The target is PilZ domain protein, a bacterial protein.

Target sequence: MVEKRKTGRSKKRLSLRFGTDTPSRLAFTEDVSPRGLFIKTTNLCPPGTLIQIELELPDSEPVFLEGMVRWSKKVPPQVIHLVRKSGMGIKITQFIAGEERYRRFIDELRRTP

The binder is a nanobody, a single antibody domain that grips mainly with three loops, CDR1 to CDR3; its residues, like the target's, are counted straight along the chain shown and not by an antibody numbering scheme.

Starting binder sequence: DVQLVESGGGLVQPGGSLRLSCAASGDILSSYDMGWYRQAPGKQRELVATIFHRGNTWYADSVKGRFTISRDNAKNTVYLQMNSLRPEDTAVYYCNADEAKGPPGEEEYWGQGTLVTVSS

Backbone model:
Amino acid sequence: MVEKRKTGRSKKRLSLRFGTDTPSRLAFTEDVSPRGLFIKTTNLCPPGTLIQIELELPDSEPVFLEGMVRWSKKVPPQVIHLVRKSGMGIKITQFIAGEERYRRFIDELRRTP
Amino acid sequence: DVQLVESGGGLVQPGGSLRLSCAASGDILSSYDMGWYRQAPGKQRELVATIFHRGNTWYADSVKGRFTISRDNAKNTVYLQMNSLRPEDTAVYYCNADEAKGPPGEEEYWGQGTLVTVSS
């Protein structure tokens, strides 16, 4: 049996909007991967929530996708030096538009050390 | 490390059923989202179903109502019950374990895949 572990995370700050009905709340990514995003925000949704995301890419049309909140974390001011960020880990469940642009963008990030 | 072993694939007629199994080494179901992806020839691998570490599930629209993902924590095994199979379900099916605390894809494992062929 062959097990593969992929290191797919890339640190990249991208602008986005998200919401449960329409993508209205502004936020930024901290990390991106082929199958998910970490969204830095204090506007947290509970785990299990499906959200709609309009993700801005540099020099191209936005990507529209649906994701499910896997976890959300709020960092109190007293521990900010121990835990670096509040936000939500998002698993991409489907692409509405722009899947090829997203995959190409992620591939380019992974080629650039 | 985690190892995933899929089984249960095969040849089946349209309208038939198969049950795929994914046995995991180690106690991972509480810390990993488990999922099934599939890849048909010439297509990209797509998420079919996932059961999140908290127990909630998600299904692609193309399989909703026909496929059911479930898990048995005592056996450390995840299942995909596939009913009312169609030729367009033909693909290699891959089990995936995706560590739940980080961004998806940062720490994940894949099985070897099991072939499902739906044909007369």

Every structure, contact and change in binding described here is a computer prediction, not a laboratory measurement.

The first mutant is T57G/E108Y, with one edit in CDR2 and one in CDR3. Computed binding goes down, so the starting design remains the running best. Before the edits, the binder's T57 only grazes the target's M68, while its E108 forms a salt bridge with the target's R35. The model finds no reliable placement for the mutant, so there are no new contacts to compare. Tyrosine has no negative charge to offer R35, which may be part of the cost, but the two edits arrive together and neither can be blamed alone.

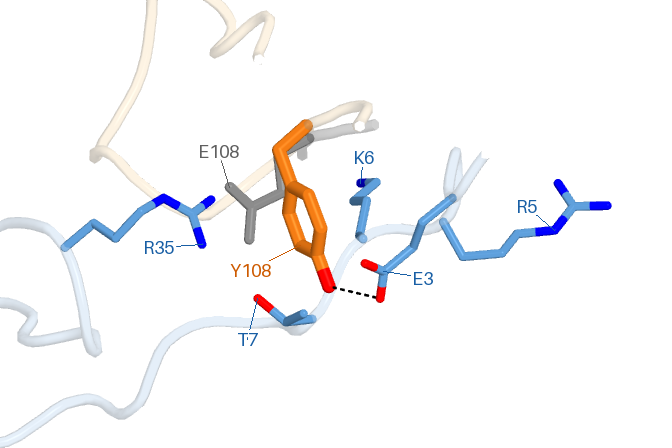
Close-up of the E108Y edit, with the old side chain in gray, the new one in orange and target residues, including R35 and T7, in blue. These views use one predicted model apiece and draw its polar contacts as dashes; the text goes by what most predictions agree on, which may be fewer bonds.

Next comes W58I/E106D, again pairing CDR2 with CDR3. Computed binding goes down sharply, and neither edit is kept. In the running best, the binder's W58 lies against L50, M68 and T93 of the target, a broad aromatic ring on a mostly nonpolar patch. The binder's E106 reaches the target's R9, with both a salt bridge and side-chain packing. Once more the mutant has no trustworthy pose. Isoleucine is smaller than tryptophan and has no ring, so it probably covers less of that patch. Aspartate keeps the negative charge but is shorter than glutamate, and this mutant cannot say how much each edit contributes.

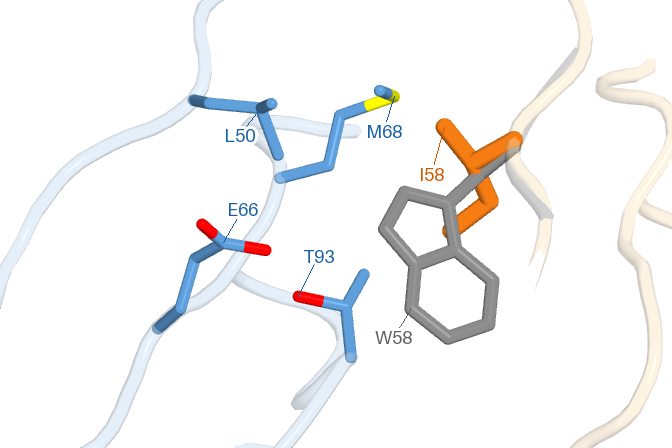
Close-up of the W58I edit, with the variant laid onto the earlier design's pose, near target residues L50, E66, M68 and T93.

The mutant R54Y/G102L changes the edge of CDR2 and the middle of CDR3. Computed binding stays about level, and the running best is unchanged. The binder's R54 originally rests on the target's P47. Y54 does more: it packs on P47, G48 and R70, and its side chain hydrogen-bonds to the backbone of G48 and V69. At the other site, the backbone of the binder's G102 hydrogen-bonds to the target's R70 and W71, and with L102 those bonds give way to slight contact. The binder's T50 also stops packing on the target's K91. Gains at one end of the interface may simply be offset by losses elsewhere.

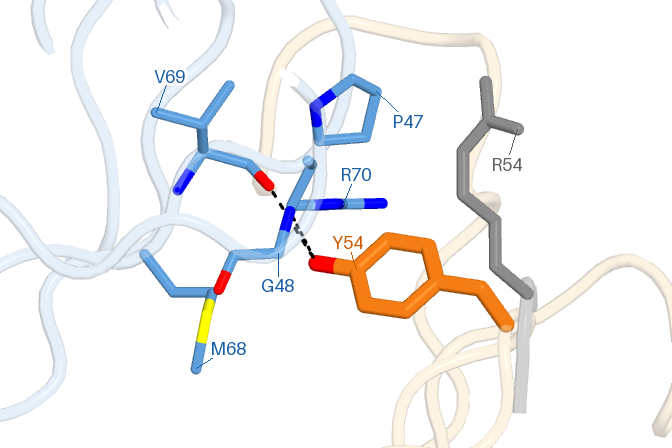
Close-up of the R54Y edit near target residues P47, G48, M68, V69 and R70.

In T57K/G105E, two small, uncharged residues become charged ones. Computed binding goes down, and both edits are dropped. Neither original residue does much: the binder's T57 grazes the target's M68, and its G105 lightly touches T7, G8 and S33. The mutant's placement is too uncertain to read, so the contacts do not explain the drop. It is a useful caution all the same, because a position with little contact is not necessarily free to change.

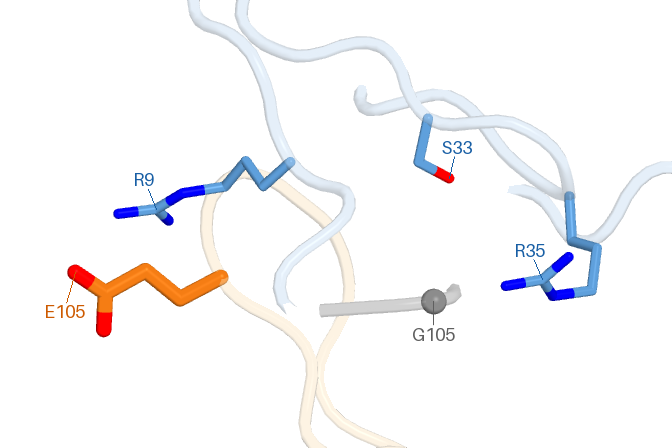
Close-up of the G105E edit, with the variant laid onto the earlier design's pose, near target residues R9, S33 and R35.

F52L is a single edit in CDR2, swapping an aromatic side chain for a smaller aliphatic one. Computed binding goes up sharply, and L52 is carried forward in a new running best. F52 packs on the target's M68, R70 and K91; L52 keeps M68 and R70 but lets go of K91. Around it, the binder's N56 now packs on the target's G48, and the backbone of D98 gains a hydrogen bond to R70. There are losses too: Q44's hydrogen bond to R103 and D98's salt bridge with K91. The count of contacts therefore does not account for so large a gain. A likely reason is that leucine, nonpolar but less bulky, fits better beside M68.

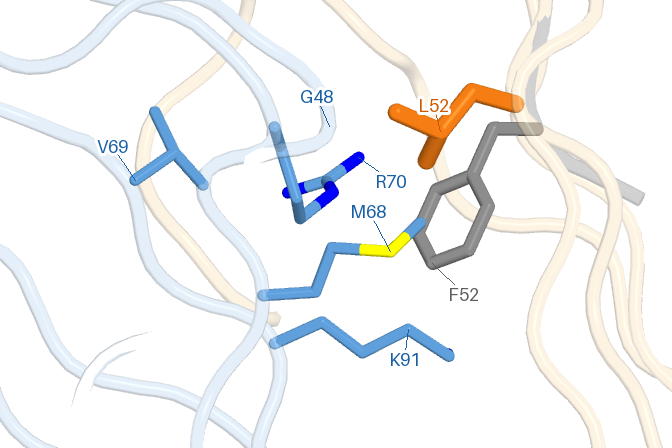
Close-up of the F52L edit near target residues G48, M68, V69, R70 and K91.

With L52 in place, the next mutant is N96E/G102Q, both in CDR3. Computed binding goes up, and both edits join the running best. N96 only brushes the target's K91, whereas E96 forms a salt bridge with it, a natural pairing of opposite charges. At 102, a backbone hydrogen bond to the target's W71 is replaced by Q102 packing on W71 and K73. The rest of the loop shifts as well: P104 now packs on R9 but leaves G36 and L37, the backbone of G105 bonds to R9, the backbones of E106 and the target's T7 bond to each other, and P103 loses its contact with R9. The new charge pair is a plausible source of the gain, though the edits were not tested apart.

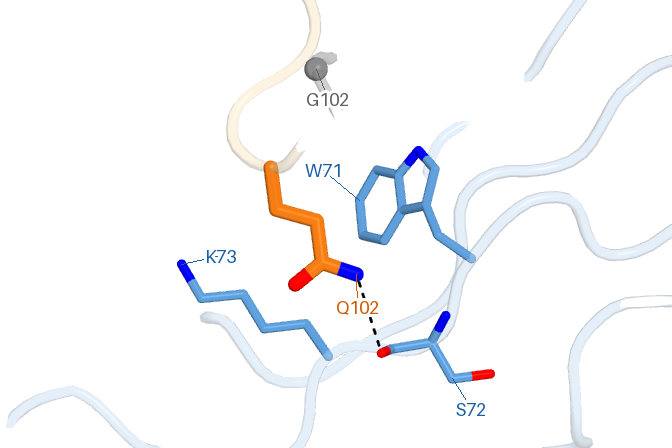
Close-up of the G102Q edit, with the old binder laid onto the new pose, near target residues W71, S72 and K73.

E96N/E108D puts the original asparagine back at 96 and shortens the acid at 108. Computed binding goes down, so E96 and E108 both stay. N96 returns to brushing the target's K91, with no salt bridge. D108 still pairs with the target's R35, but it loses what E108 has in the running best: packing on R5 and T7, and a backbone-to-backbone hydrogen bond with R5. The nearby backbone bonds from G105 to R9 and between E106 and T7 vanish too. The missing charge at 96 may well matter, but the shorter acid at 108 changes at the same time, so the cost cannot be divided.

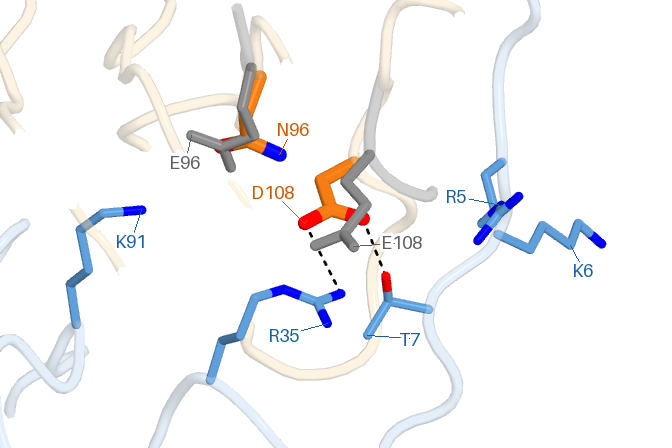
Close-up of the E96N and E108D edits near target residues R5, K6, T7, R35 and K91.

The mutant D33Y/T57F places an aromatic residue in CDR1 and another in CDR2. Computed binding goes down, and the running best stands. The binder's D33 holds the target's R70 through a salt bridge. Y33 instead packs on R70 and W71, while F57 finds no lasting contact with the target. Tyrosine cannot supply the negative charge that R70 pairs with, which may explain some of the loss. The whole binder also sits differently, however, so the comparison is less direct than a swap of one side chain for another.

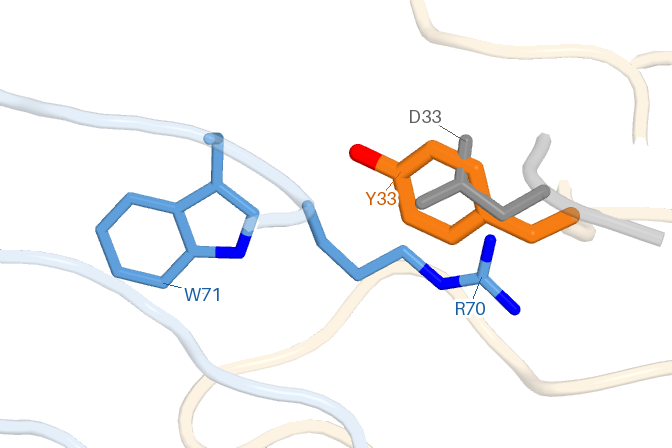
Close-up of the D33Y edit near target residues R70 and W71.

P103R is a lone edit near the tip of CDR3. Computed binding is essentially unchanged, and P103 stays for now. This may surprise, because P103 has no steady contact in the running best, while R103 packs on the target's R9, D31, F38 and W71 and forms salt bridges with E30 and D31. Its neighbors rearrange, though. The binder's P104 gains G36 and L37 but loses R9, Q102 trades its packing on W71 for a backbone hydrogen bond to it, and G105 loses its backbone bond to R9. The new charge pairs may be paid for by these losses.

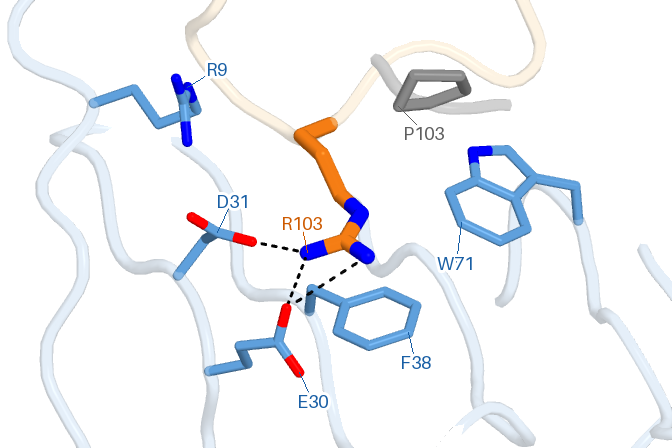
Close-up of the P103R edit, with the old binder laid onto the new pose, near target residues R9, E30, D31, F38 and W71.

In L52V/E106W, CDR2 gets a slightly smaller aliphatic residue and CDR3 trades an acid for a large aromatic. Computed binding goes down sharply, and both edits are discarded. V52 still packs on the target's M68 but no longer on R70. W106 packs on R9, yet the backbone bond between position 106 and the target's T7 is gone. P104 and G105 also lose their contacts with R9, and E108 no longer packs on T7. Valine's shorter side chain probably covers less of the target than leucine's, but the large change at 106 leaves the blame shared.

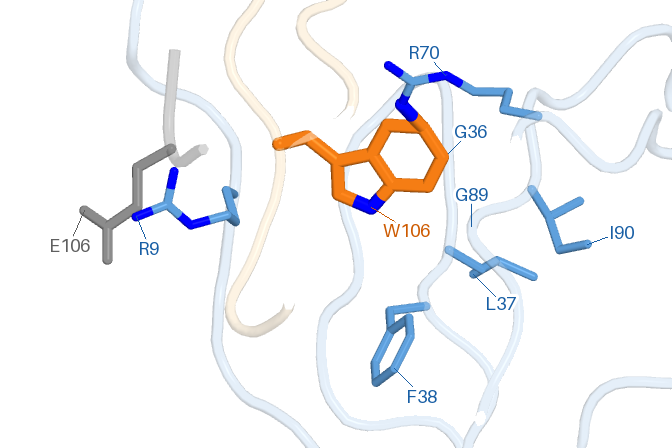
Close-up of the E106W edit, with the old binder laid onto the new pose, near target residues R9, G36, L37, F38, R70, G89 and I90.

K101Y/E107V removes two charges from CDR3. Computed binding holds about steady, and neither edit is adopted. K101 hardly meets the target's W71, while Y101 packs on it, ring against ring-bearing side chain. In exchange, E107 gives up its packing and salt bridge with the target's K4, and V107 merely grazes R5. Elsewhere P103 picks up R9 and D31, P104 swaps R9 for G36, Q102 stops packing on W71, and the binder's R45 is no longer close to the like-charged R5. An aromatic contact gained and a charge pair lost may roughly cancel.

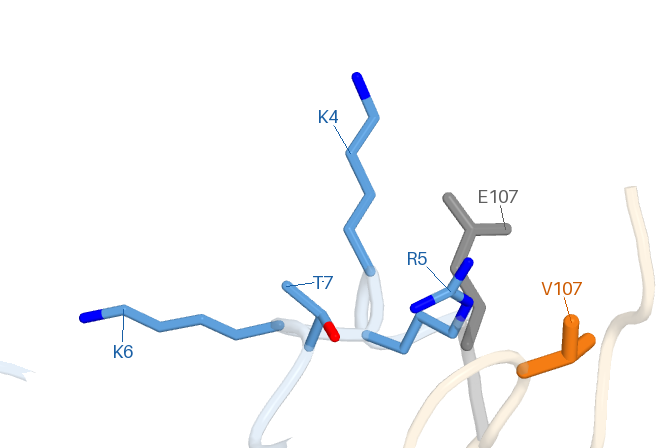
Close-up of the E107V edit near target residues K4, R5, K6 and T7.

L52G/R54T trims two CDR2 side chains at once. Computed binding goes down sharply, and the running best keeps L52 and R54. L52's packing on the target's M68 and R70 disappears, as does R54's packing on P47; neither replacement makes steady contact. The binder's D33 gains some packing on R70, while G105 loses its backbone bond to R9. Glycine has no side chain with which to cover M68, a likely part of the loss, although R54T contributes an unknown share.

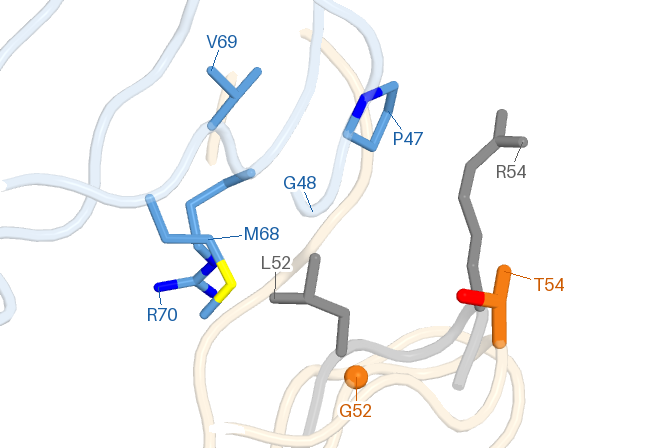
Close-up of the L52G and R54T edits near target residues P47, G48, M68, V69 and R70.

Q102S/P103R brings arginine back to 103, this time beside a small polar serine. Computed binding goes up, and S102 and R103 both enter the running best. R103 again packs on the target's R9, D31, F38 and W71 and pairs with the acids E30 and D31, despite lying close to the like-charged R9. S102 gives up Q102's packing on W71 and K73, but its backbone hydrogen-bonds to R70 and W71. The binder's D98 shifts its salt bridge from R70 to K91 and loses its backbone bond to R70, while P104 gains D31 and G36. P103R alone left the same running best level, so the gain seems to need Q102S, either for its own sake or as a partner to R103. Serine's smaller size may let the loop accommodate both sets of contacts.

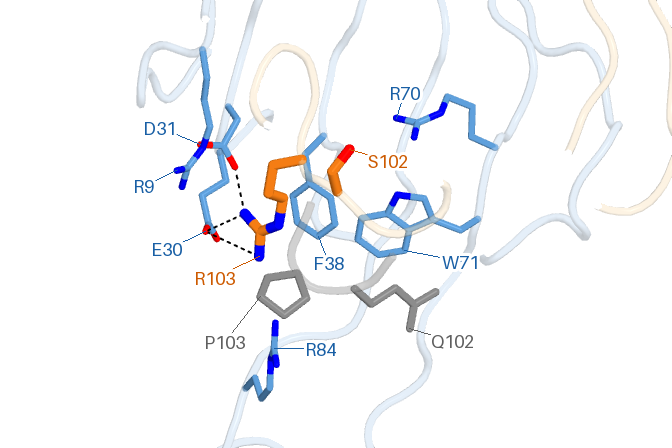
Close-up of the Q102S and P103R edits, with the old binder laid onto the new pose, near target residues R9, E30, D31, F38, R70, W71 and R84.

E99D/K101D alters two CDR3 positions next to A100. Computed binding goes down, and both edits are left behind. Directly, little changes: the backbone at 99 still hydrogen-bonds to the target's R70, and position 101 goes from grazing R70 and W71 to grazing W71 alone. Farther off, the side chain of Q112 gains a bond to the backbone of the target's M1, but E106 loses its salt bridge with R9. That lost charge pair may contribute; the contacts at the edited positions themselves offer no clear explanation.

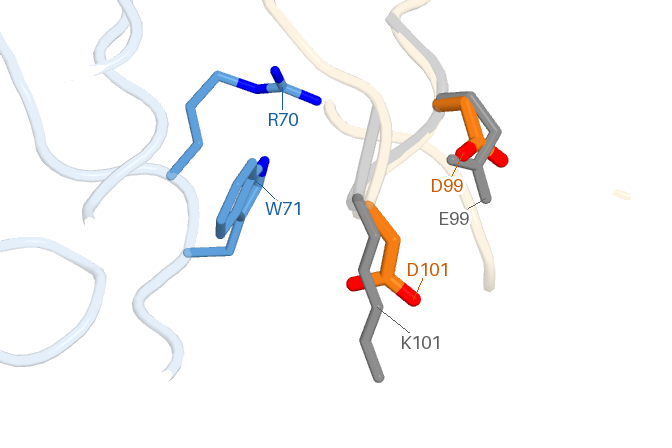
Close-up of the E99D and K101D edits near target residues R70 and W71.

E108R is a single edit that reverses the charge at 108. Computed binding goes down, and E108 remains. Its salt bridge with the target's R35 is replaced by an arginine that packs on R35 while carrying the same charge. K101 gains packing on W71, but Y37 loses its hydrogen bond to K91. Repulsion between like charges is the simplest reading, and here no second edit clouds it.

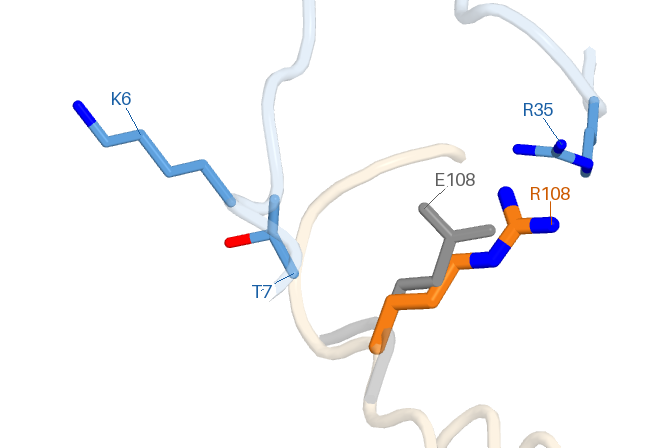
Close-up of the E108R edit near target residues K6, T7 and R35.

L52Q, also a single edit, puts a polar side chain of similar length where the leucine sits. Computed binding goes down, and L52 is kept. In the running best, L52 packs on the target's P47, M68 and R70. Q52 holds on to M68 only, though its side chain hydrogen-bonds to the backbone of G48 and V69. The binder's R54 also leaves P47. The new hydrogen bonds apparently do not make up for losing a nonpolar side chain beside P47 and M68.

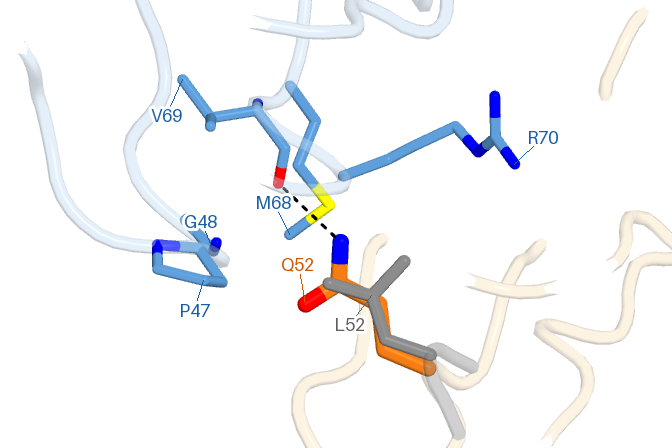
Close-up of the L52Q edit near target residues P47, G48, M68, V69 and R70.

The best design overall is therefore the one carrying F52L, N96E, G102S and P103R relative to the start, and its computed binding is far above that of the starting design.

Final binder sequence: DVQLVESGGGLVQPGGSLRLSCAASGDILSSYDMGWYRQAPGKQRELVATILHRGNTWYADSVKGRFTISRDNAKNTVYLQMNSLRPEDTAVYYCEADEAKSRPGEEEYWGQGTLVTVSS

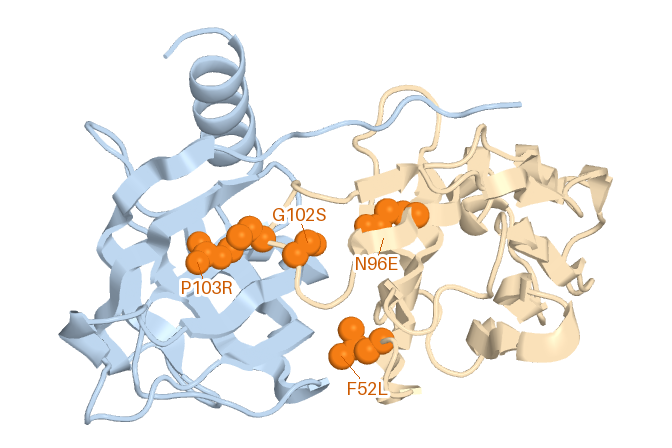
The whole final complex, with the target in pale blue, the binder in pale orange and the side chains that differ from the start as orange spheres.

Taken together, the predictions favor a binder that sets a nonpolar CDR2 against the target's P47, L50, M68 and T93, and surrounds it with charges matched to the target's own. Position 52 gives the clearest lesson. Leucine is favored there over phenylalanine and glutamine, each compared directly, and valine and glycine also do badly, though only alongside other edits. W58 appears worth keeping as a large aromatic, with the caveat that its one replacement came with a change at 106.

Much of the target's surface here is positive, and it calls for acids on the binder: D33 toward R70, E96 and D98 toward K91, E106 toward R9 and E108 toward R35. The evidence is firmest at 108, where arginine alone lowers computed binding; aspartate and tyrosine also fail there, but in company. Support for D33, E96 and E106 comes only from paired edits, and D98 was never varied. The exception is the acidic spot at E30 and D31, where the binder's R103 fits, predicted to help when S102 sits beside it but not with Q102.

What to avoid, then, is a positive charge facing R35, a polar or undersized side chain at 52, and the assumption that quiet positions are free. T57 has little contact, yet every mutant that changes it is predicted to bind less well, always with a second edit that might be responsible. New contacts are not a sure guide either: R54Y and P103R both add several without raising computed binding in the mutants where they first appear. A new contact is best judged together with what the rest of the loop gives up to make it.